Engineer: A binder has to pay for stripping water from a surface that mixes greasy side chains with polar and charged groups. Here that surface belongs to a CAP domain-containing protein from Micromonosporaceae.

The target sequence: MTENKALTAAARTHSAWMAQTGTFSHTGNAGSNFVARAKAAGYAKPSAENIAYGYRTADTVVQGWMNSTGHRTNILNCKSTTVGVGVVFSASGTPYYTQDFGF

The starting minibinder: SANKNGTSMLEQLKELEPSKGMLRMFKLLRAIRKGKYLRAYRIYKKKSPSSQKVVRKILRFVSDESKERFKKALKKKGLDSSFLDEDDDNQ

Co-folded model of the target and the binder:
Amino acid sequence: MTENKALTAAARTHSAWMAQTGTFSHTGNAGSNFVARAKAAGYAKPSAENIAYGYRTADTVVQGWMNSTGHRTNILNCKSTTVGVGVVFSASGTPYYTQDFGF
Amino acid sequence: SANKNGTSMLEQLKELEPSKGMLRMFKLLRAIRKGKYLRAYRIYKKKSPSSQKVVRKILRFVSDESKERFKKALKKKGLDSSFLDEDDDNQ
């Protein structure tokens, strides 16, 4: 189970788009979903995505995801073998987090 | 110092730290899920006291069976397993 640089690039790009636009959504630039973003970054088999905003620390964002059944399932799914993560701060200082998984 | 794309080194470092923290938390949770308990313990022990408190809250989502295996692995190595017994913060 390892960090994948293509998934991290996709995750950071989506966090940057959310931070720039103020839009908090799994639907990103040009109407893309996480599958399209991962494939555009060179990763063929994306499995899931978690997003969040506003948490001040990495520990608290992961706690927030673990408190949500859908997000927790994505984190604990052993079929996912890779992960990428991104955080980008908006101009107002709000952090936007993206976590993308791959098979 | 700033780089060619206009992002300062300080801004880049600020963005990198939360990403590394997320990866460490993910690695800890997956180590427990895969039964790699000594690896999970090492990650936990390197965390600050405040981060360890957050980990203990998250551990309530780990099954009782997994916690018992974790405790047994630590006890076999003579390591303190008391952090697995319960989360004192019930918020």

Analyst: All structures and binding effects here are computed, so however reasonable they seem, none is a measurement. Each variant is compared with the parent sequence, the best design up to that point.

Engineer: Take F26G, R30M, S51D and F61H. In helix 1, Phe26 touches target Met1, Val83 and Phe101, and Arg30 hydrogen-bonds to the target backbone. In helix 3, Ser51 hydrogen-bonds to target Asp59, and Phe61 lies against target Met66, Asn67 and Arg72.

Analyst: This variant is predicted to bind worse. The binder shifts, and although His61 adds hydrogen bonds, Gly26 loses its contacts, Met30 only grazes the surface, and Asp51 puts a negative charge beside target Asp59. Lost packing and repulsion could both contribute.

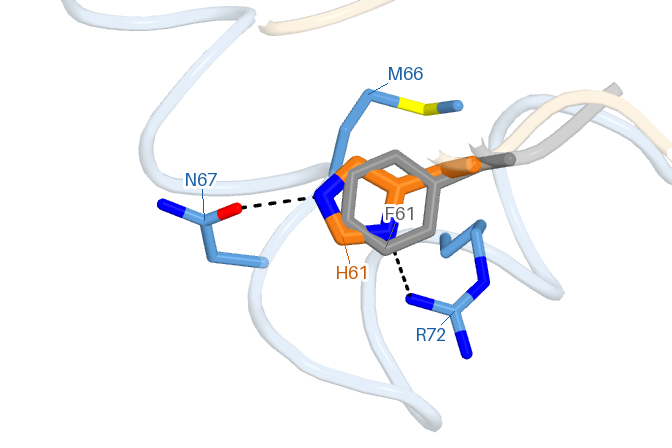
F61H, with the old side chain gray, the new one orange, and target Met66, Asn67 and Arg72 blue. Here and below, any dashes link polar atoms that lie close in one sampled model; the text counts only contacts that most of the models share.

Engineer: What about I58A? Binder Ile58, in helix 3, rests on target Val62, Gln63 and Met66.

Analyst: It is predicted to bind better and becomes the parent sequence. Alanine keeps the Gln63 and Met66 contacts, and binder Val54 now reaches target Thr60. A smaller side chain may let the helix settle more comfortably.

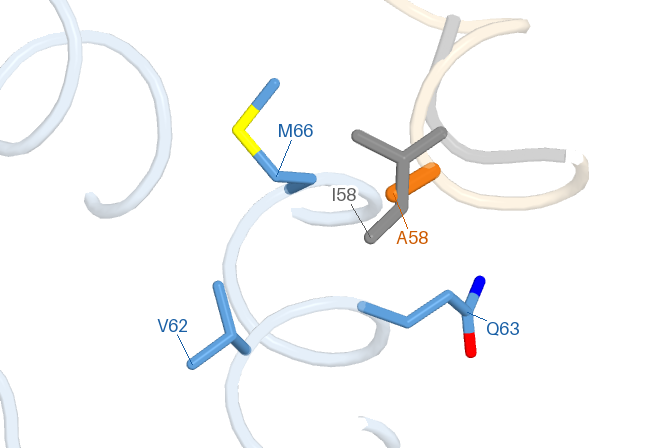
I58A beside target Val62, Gln63 and Met66.

Engineer: And M22L with F61D? Met22, in helix 1, sits among target Ala58, Val61, Val62, Trp65, Val85, Val87 and Tyr97, while Phe61 covers target Met66, Asn67 and Arg72.

Analyst: The pair is expected to give a much weaker binder, with no reliable placement on the target. Branched leucine may fit poorly where flexible methionine sits, or aspartate may be costly to bury. Their effects can't be separated.

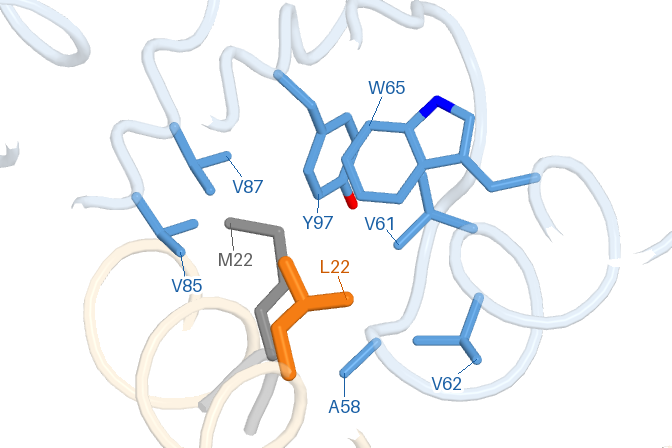
M22L among target residues including Val61, Trp65, Val85 and Tyr97.

Engineer: K14E reverses a charge in helix 1, where Lys14 has no lasting contact with the target.

Analyst: It is predicted to bind far worse, and no dependable bound arrangement emerges. The contacts don't explain why.

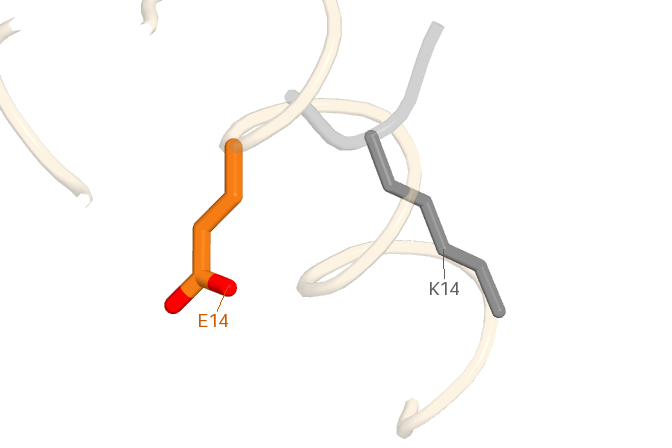
K14E, with the variant laid onto the earlier design's pose and no target residue near enough to draw.

Engineer: How does F61L fare, replacing the ring against target Met66, Asn67 and Arg72?

Analyst: The variant is expected to be a weaker binder. Leucine misses Arg72, and binder Ala58 loses touch with target Met66. In this parent sequence, the thinner packing along helix 3 may be the cost.

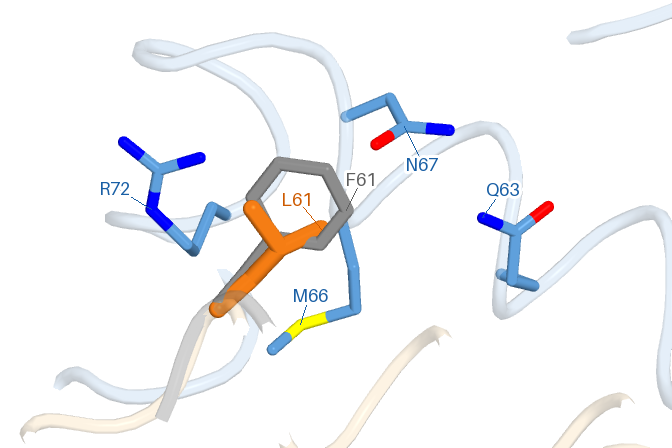
F61L with target Gln63, Met66, Asn67 and Arg72.

Engineer: What of E15H, in helix 1? Glu15 has no steady partner on the target in the current parent sequence.

Analyst: It is predicted to bind much worse. Histidine finds no steady partner either, so the contacts leave this unexplained.

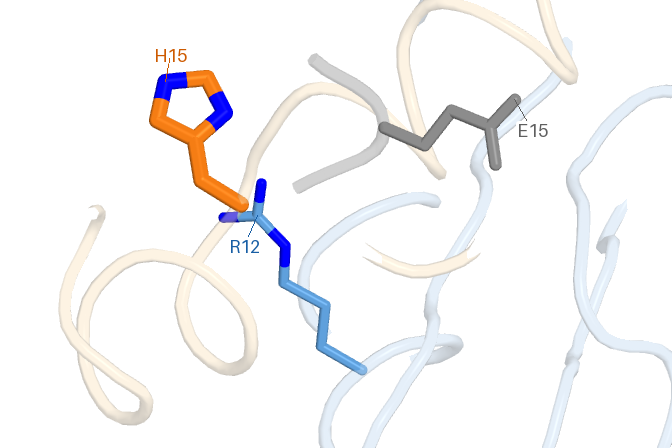
E15H near target Arg12, with the old binder laid onto the new pose.

Engineer: Consider K14E, L16A and K27F in helix 1, plus S63P in a loop. None of the old residues consistently touches the target.

Analyst: This is expected to be a stronger binder, and all four edits carry forward. Phe27 lies against target Met1 and Val83, Pro63 brushes target Leu76, and Ala16 makes no steady contact. The new nonpolar packing may help, though no edit is isolated. Glu14 is tolerated despite nearing the like charge of target Asp59 and faring badly alone, so its effect seems to depend on context.

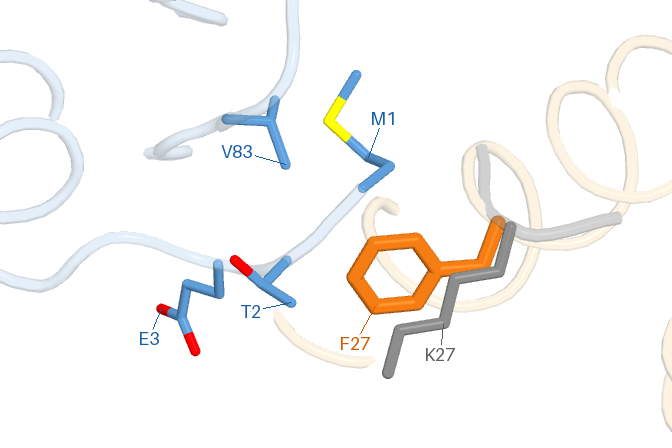
K27F beside target Met1, Thr2, Glu3 and Val83.

Engineer: What does F61L do in this parent sequence? Phe61 still meets target Met66, Asn67 and Arg72.

Analyst: It is predicted to bind about as well, and Phe61 stays. Leucine again misses Arg72, but this time binder Ala58 loses no contact, which may account for the difference.

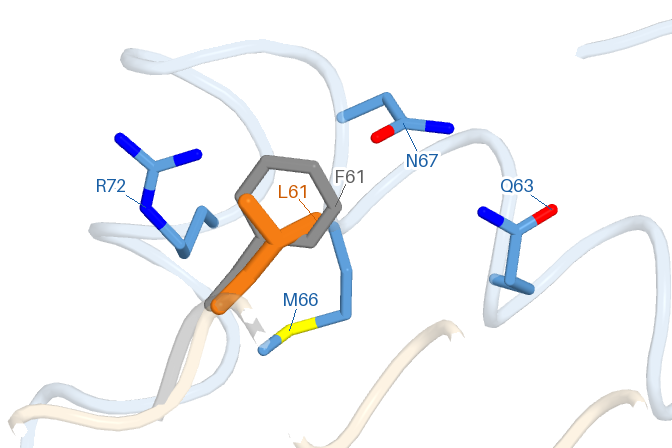
F61L alongside target Gln63, Met66, Asn67 and Arg72.

Engineer: Then R33I, in helix 1. Arg33 hydrogen-bonds to the backbone of target Leu76 and touches target Cys78.

Analyst: It is predicted to bind better and is kept. Isoleucine gives up the hydrogen bond and nestles against both residues. It may cover this nonpolar patch without the cost of partly dehydrating a charge.

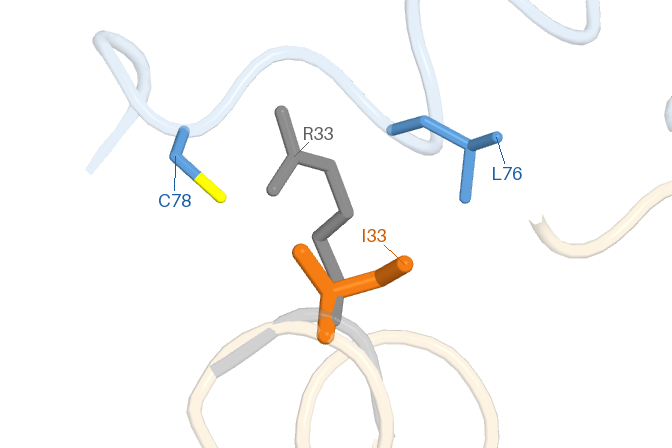
R33I with target Leu76 and Cys78.

Engineer: And L23N? Leu23, in helix 1, leans on target Glu3 and Val85.

Analyst: That is expected to be a far weaker binder. Asn23 only skims target Glu3, Val83 and Val85. The binder shifts, and its Phe26 leaves target Met1, Val83 and Phe101. A polar amide probably suits these valines poorly, so leucine may help hold the whole helix in place.

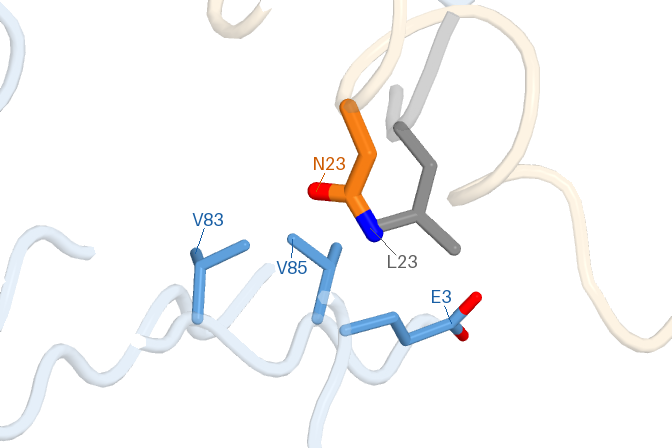
L23N near target Glu3, Val83 and Val85.

Engineer: How about P18L with K67R? Pro18, in helix 1, touches target Val87, and Lys67, in helix 4, has no regular target contact.

Analyst: The variant is predicted to bind better, and both edits join the parent sequence. Leu18 spans target Thr57, Ala58, Val87 and Phe89, while binder Glu14 and Glu15 gain contacts along the target strand. Arg67 finds no partner, so fuller packing by leucine is the likelier cause, though it isn't tested alone.

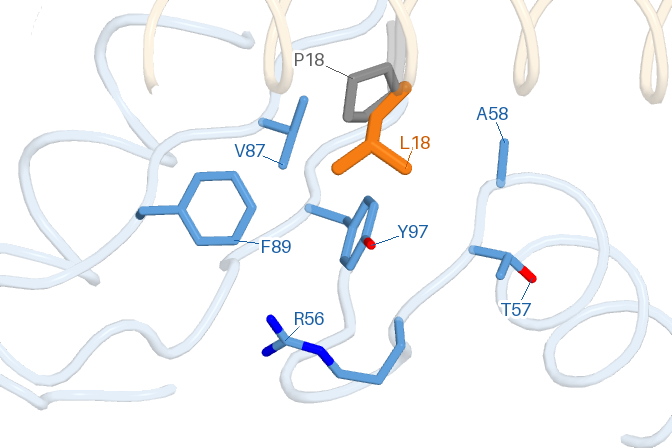
P18L among target residues including Thr57, Ala58, Val87 and Phe89.

Engineer: Now L18F, L23K, L29M and R30K, all in helix 1. Leu18 fills that patch, Leu23 meets target Glu3 and Val85, Leu29 touches target Met66, and Arg30 hydrogen-bonds to the backbone of target Ser80.

Analyst: This is predicted to bind far worse, with a placement too uncertain for reading contacts. Lysine against target Val85 is one suspect, given the asparagine result, but any of the four could contribute.

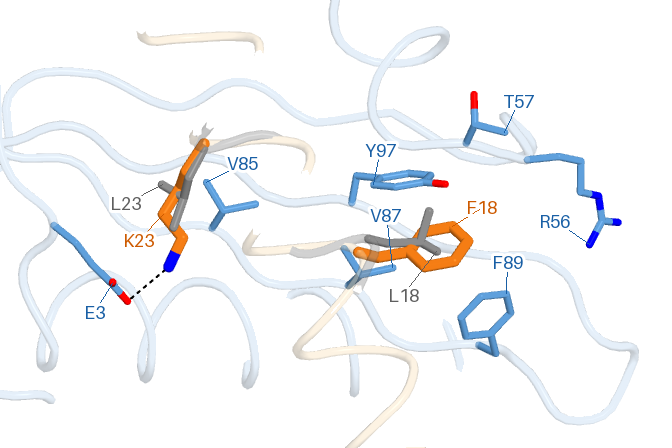
L18F and L23K with target residues including Glu3, Val85, Val87 and Phe89.

Engineer: What about M22F, L23K, M25F and R30T? Met22 occupies the pocket by target Trp65, Met25 touches target Val62, and Leu23 and Arg30 have the partners just described.

Analyst: It is expected to be a much weaker binder, again without a trustworthy bound structure. The rings may crowd the interface, although the shared L23K edit could also be responsible.

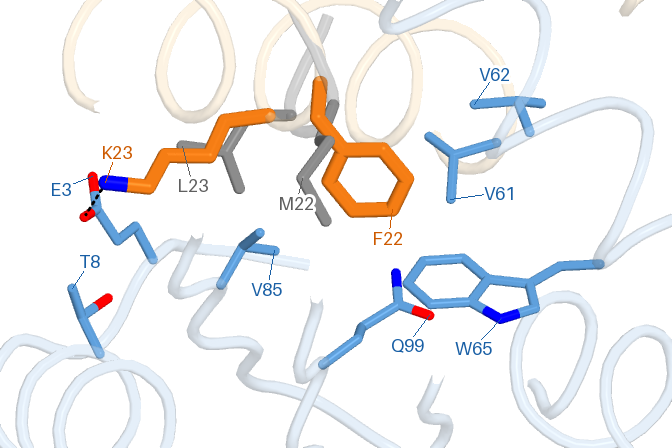
M22F and L23K with target residues including Glu3, Val62, Trp65 and Val85.

Engineer: F61Y adds a hydroxyl to the ring lying on target Met66, Asn67 and Arg72.

Analyst: It is predicted to bind about the same and isn't adopted. Tyrosine keeps those contacts and hydrogen-bonds to Asn67, perhaps merely replacing bonds that both groups otherwise make with water.

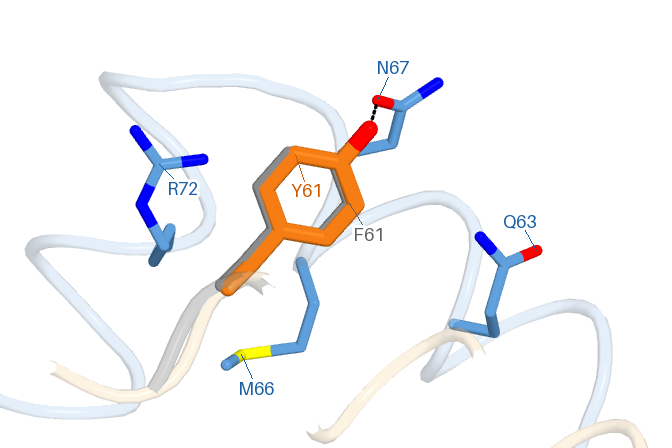
F61Y beside target Gln63, Met66, Asn67 and Arg72.

Engineer: Take E15D, L23G, L29Y and K57H. Glu15 now lies along target Val87, Val88 and Phe89, hydrogen-bonding to the Phe89 backbone. The two leucines cover target Val85 and Met66, and Lys57, in helix 3, touches target Gln63.

Analyst: The variant is predicted to bind much worse and has no convincing docked position. Glycine removes a packing side chain and tends to loosen helices, a plausible cause that can't be separated from the other edits.

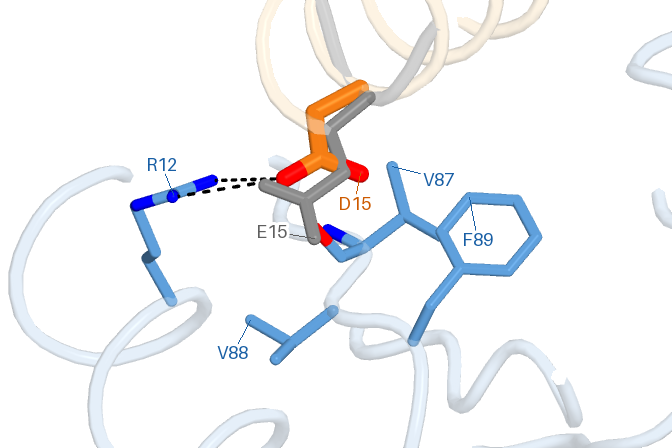
E15D with target Arg12, Val87, Val88 and Phe89.

Engineer: And S19I, R30Q, I33A and K47M? Ser19 grazes target Val85 and Val87, Arg30 bonds to target Ser80, Ile33 covers target Leu76 and Cys78, and Lys47, in a loop, forms a salt bridge with target Asp59.

Analyst: This is expected to be a far weaker binder. Ile19 packs against both valines and Gln30 finds other backbone partners, but Ala33 loses Cys78, the salt bridge disappears, and binder Glu15 loses its hydrogen bond. The lost polar links may outweigh the added packing.

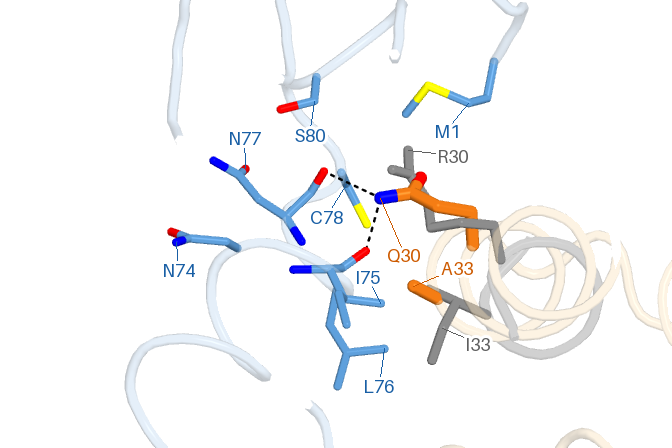
R30Q and I33A with target residues including Ile75, Leu76, Asn77, Cys78 and Ser80.

Engineer: What does E15L do, given Glu15's packing on the target strand and its bond to the Phe89 backbone?

Analyst: It is predicted to bind similarly, so Glu15 stays. Leucine keeps the packing on target Val87, Val88 and Phe89 without the hydrogen bond, suggesting that nonpolar contact can suffice here.

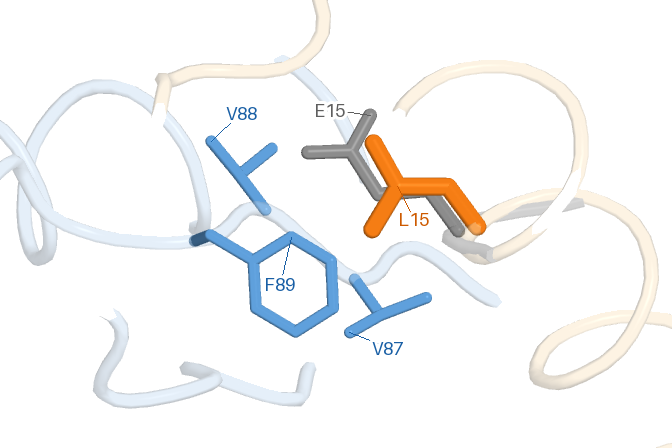
E15L against target Val87, Val88 and Phe89.

Engineer: And A16E with I33A? Ala16 has no steady target partner, and Ile33 rests on target Leu76 and Cys78.

Analyst: This is expected to be a comparable binder, and the parent sequence stands. Ala33 makes only glancing contact, but binder Leu29 gains target Ile75 and binder Arg30 gains target Met1, which may compensate.

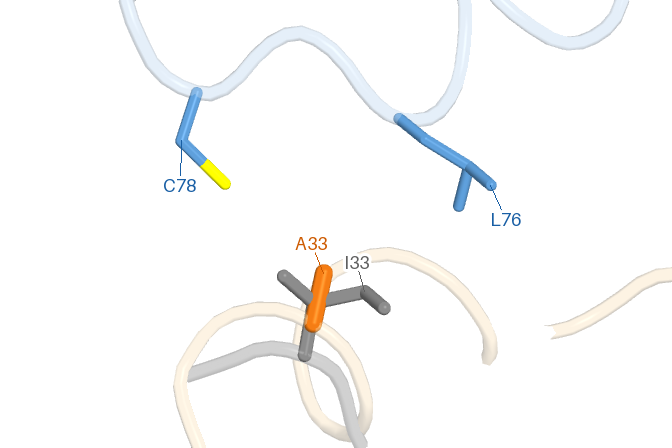
I33A near target Leu76 and Cys78.

Engineer: Which design comes out best overall?

Analyst: The one carrying K14E, L16A, P18L, K27F, R33I, I58A, S63P and K67R. It is predicted to bind far better than the start, with a confidently modelled interface.

Its sequence: SANKNGTSMLEQLEEAELSKGMLRMFFLLRAIIKGKYLRAYRIYKKKSPSSQKVVRKALRFVPDESRERFKKALKKKGLDSSFLDEDDDNQ

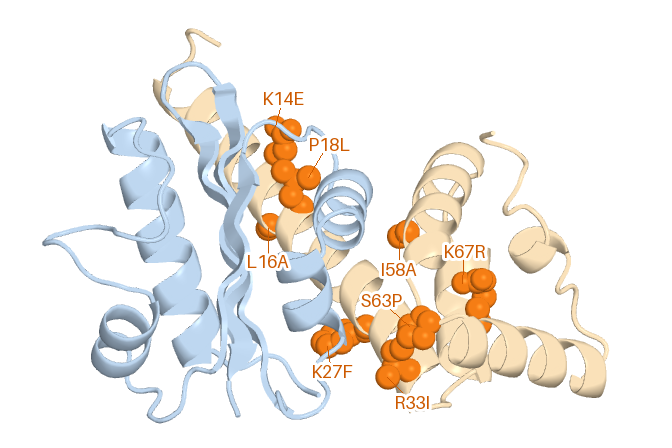
The whole final complex, with the target pale blue, the binder pale orange, and side chains that differ from the start as orange spheres.

Engineer: So what does this target want from a binder?

Analyst: The predictions favor a long nonpolar face on helix 1: Leu18 by target Val87 and Phe89, flexible Met22 by target Trp65, Leu23 on target Val85, Phe26 and Phe27 over target Met1 and Val83, and a nonpolar residue at 33 by target Leu76. On helix 3 they favor small alanine at 58 and phenylalanine or tyrosine at 61, where leucine's effect depends on context. Binder position 15 accepts glutamate or leucine.

The favored design also keeps Lys47 and Ser51 paired with target Asp59, and Arg30 bonded to the target backbone, though no variant isolates these. The clearest things to avoid are a polar replacement for Leu23 and histidine at 15. More tentatively, the combined edits argue against stripping Phe26, putting rings at 22 and 25, or placing acids at 51 and 61.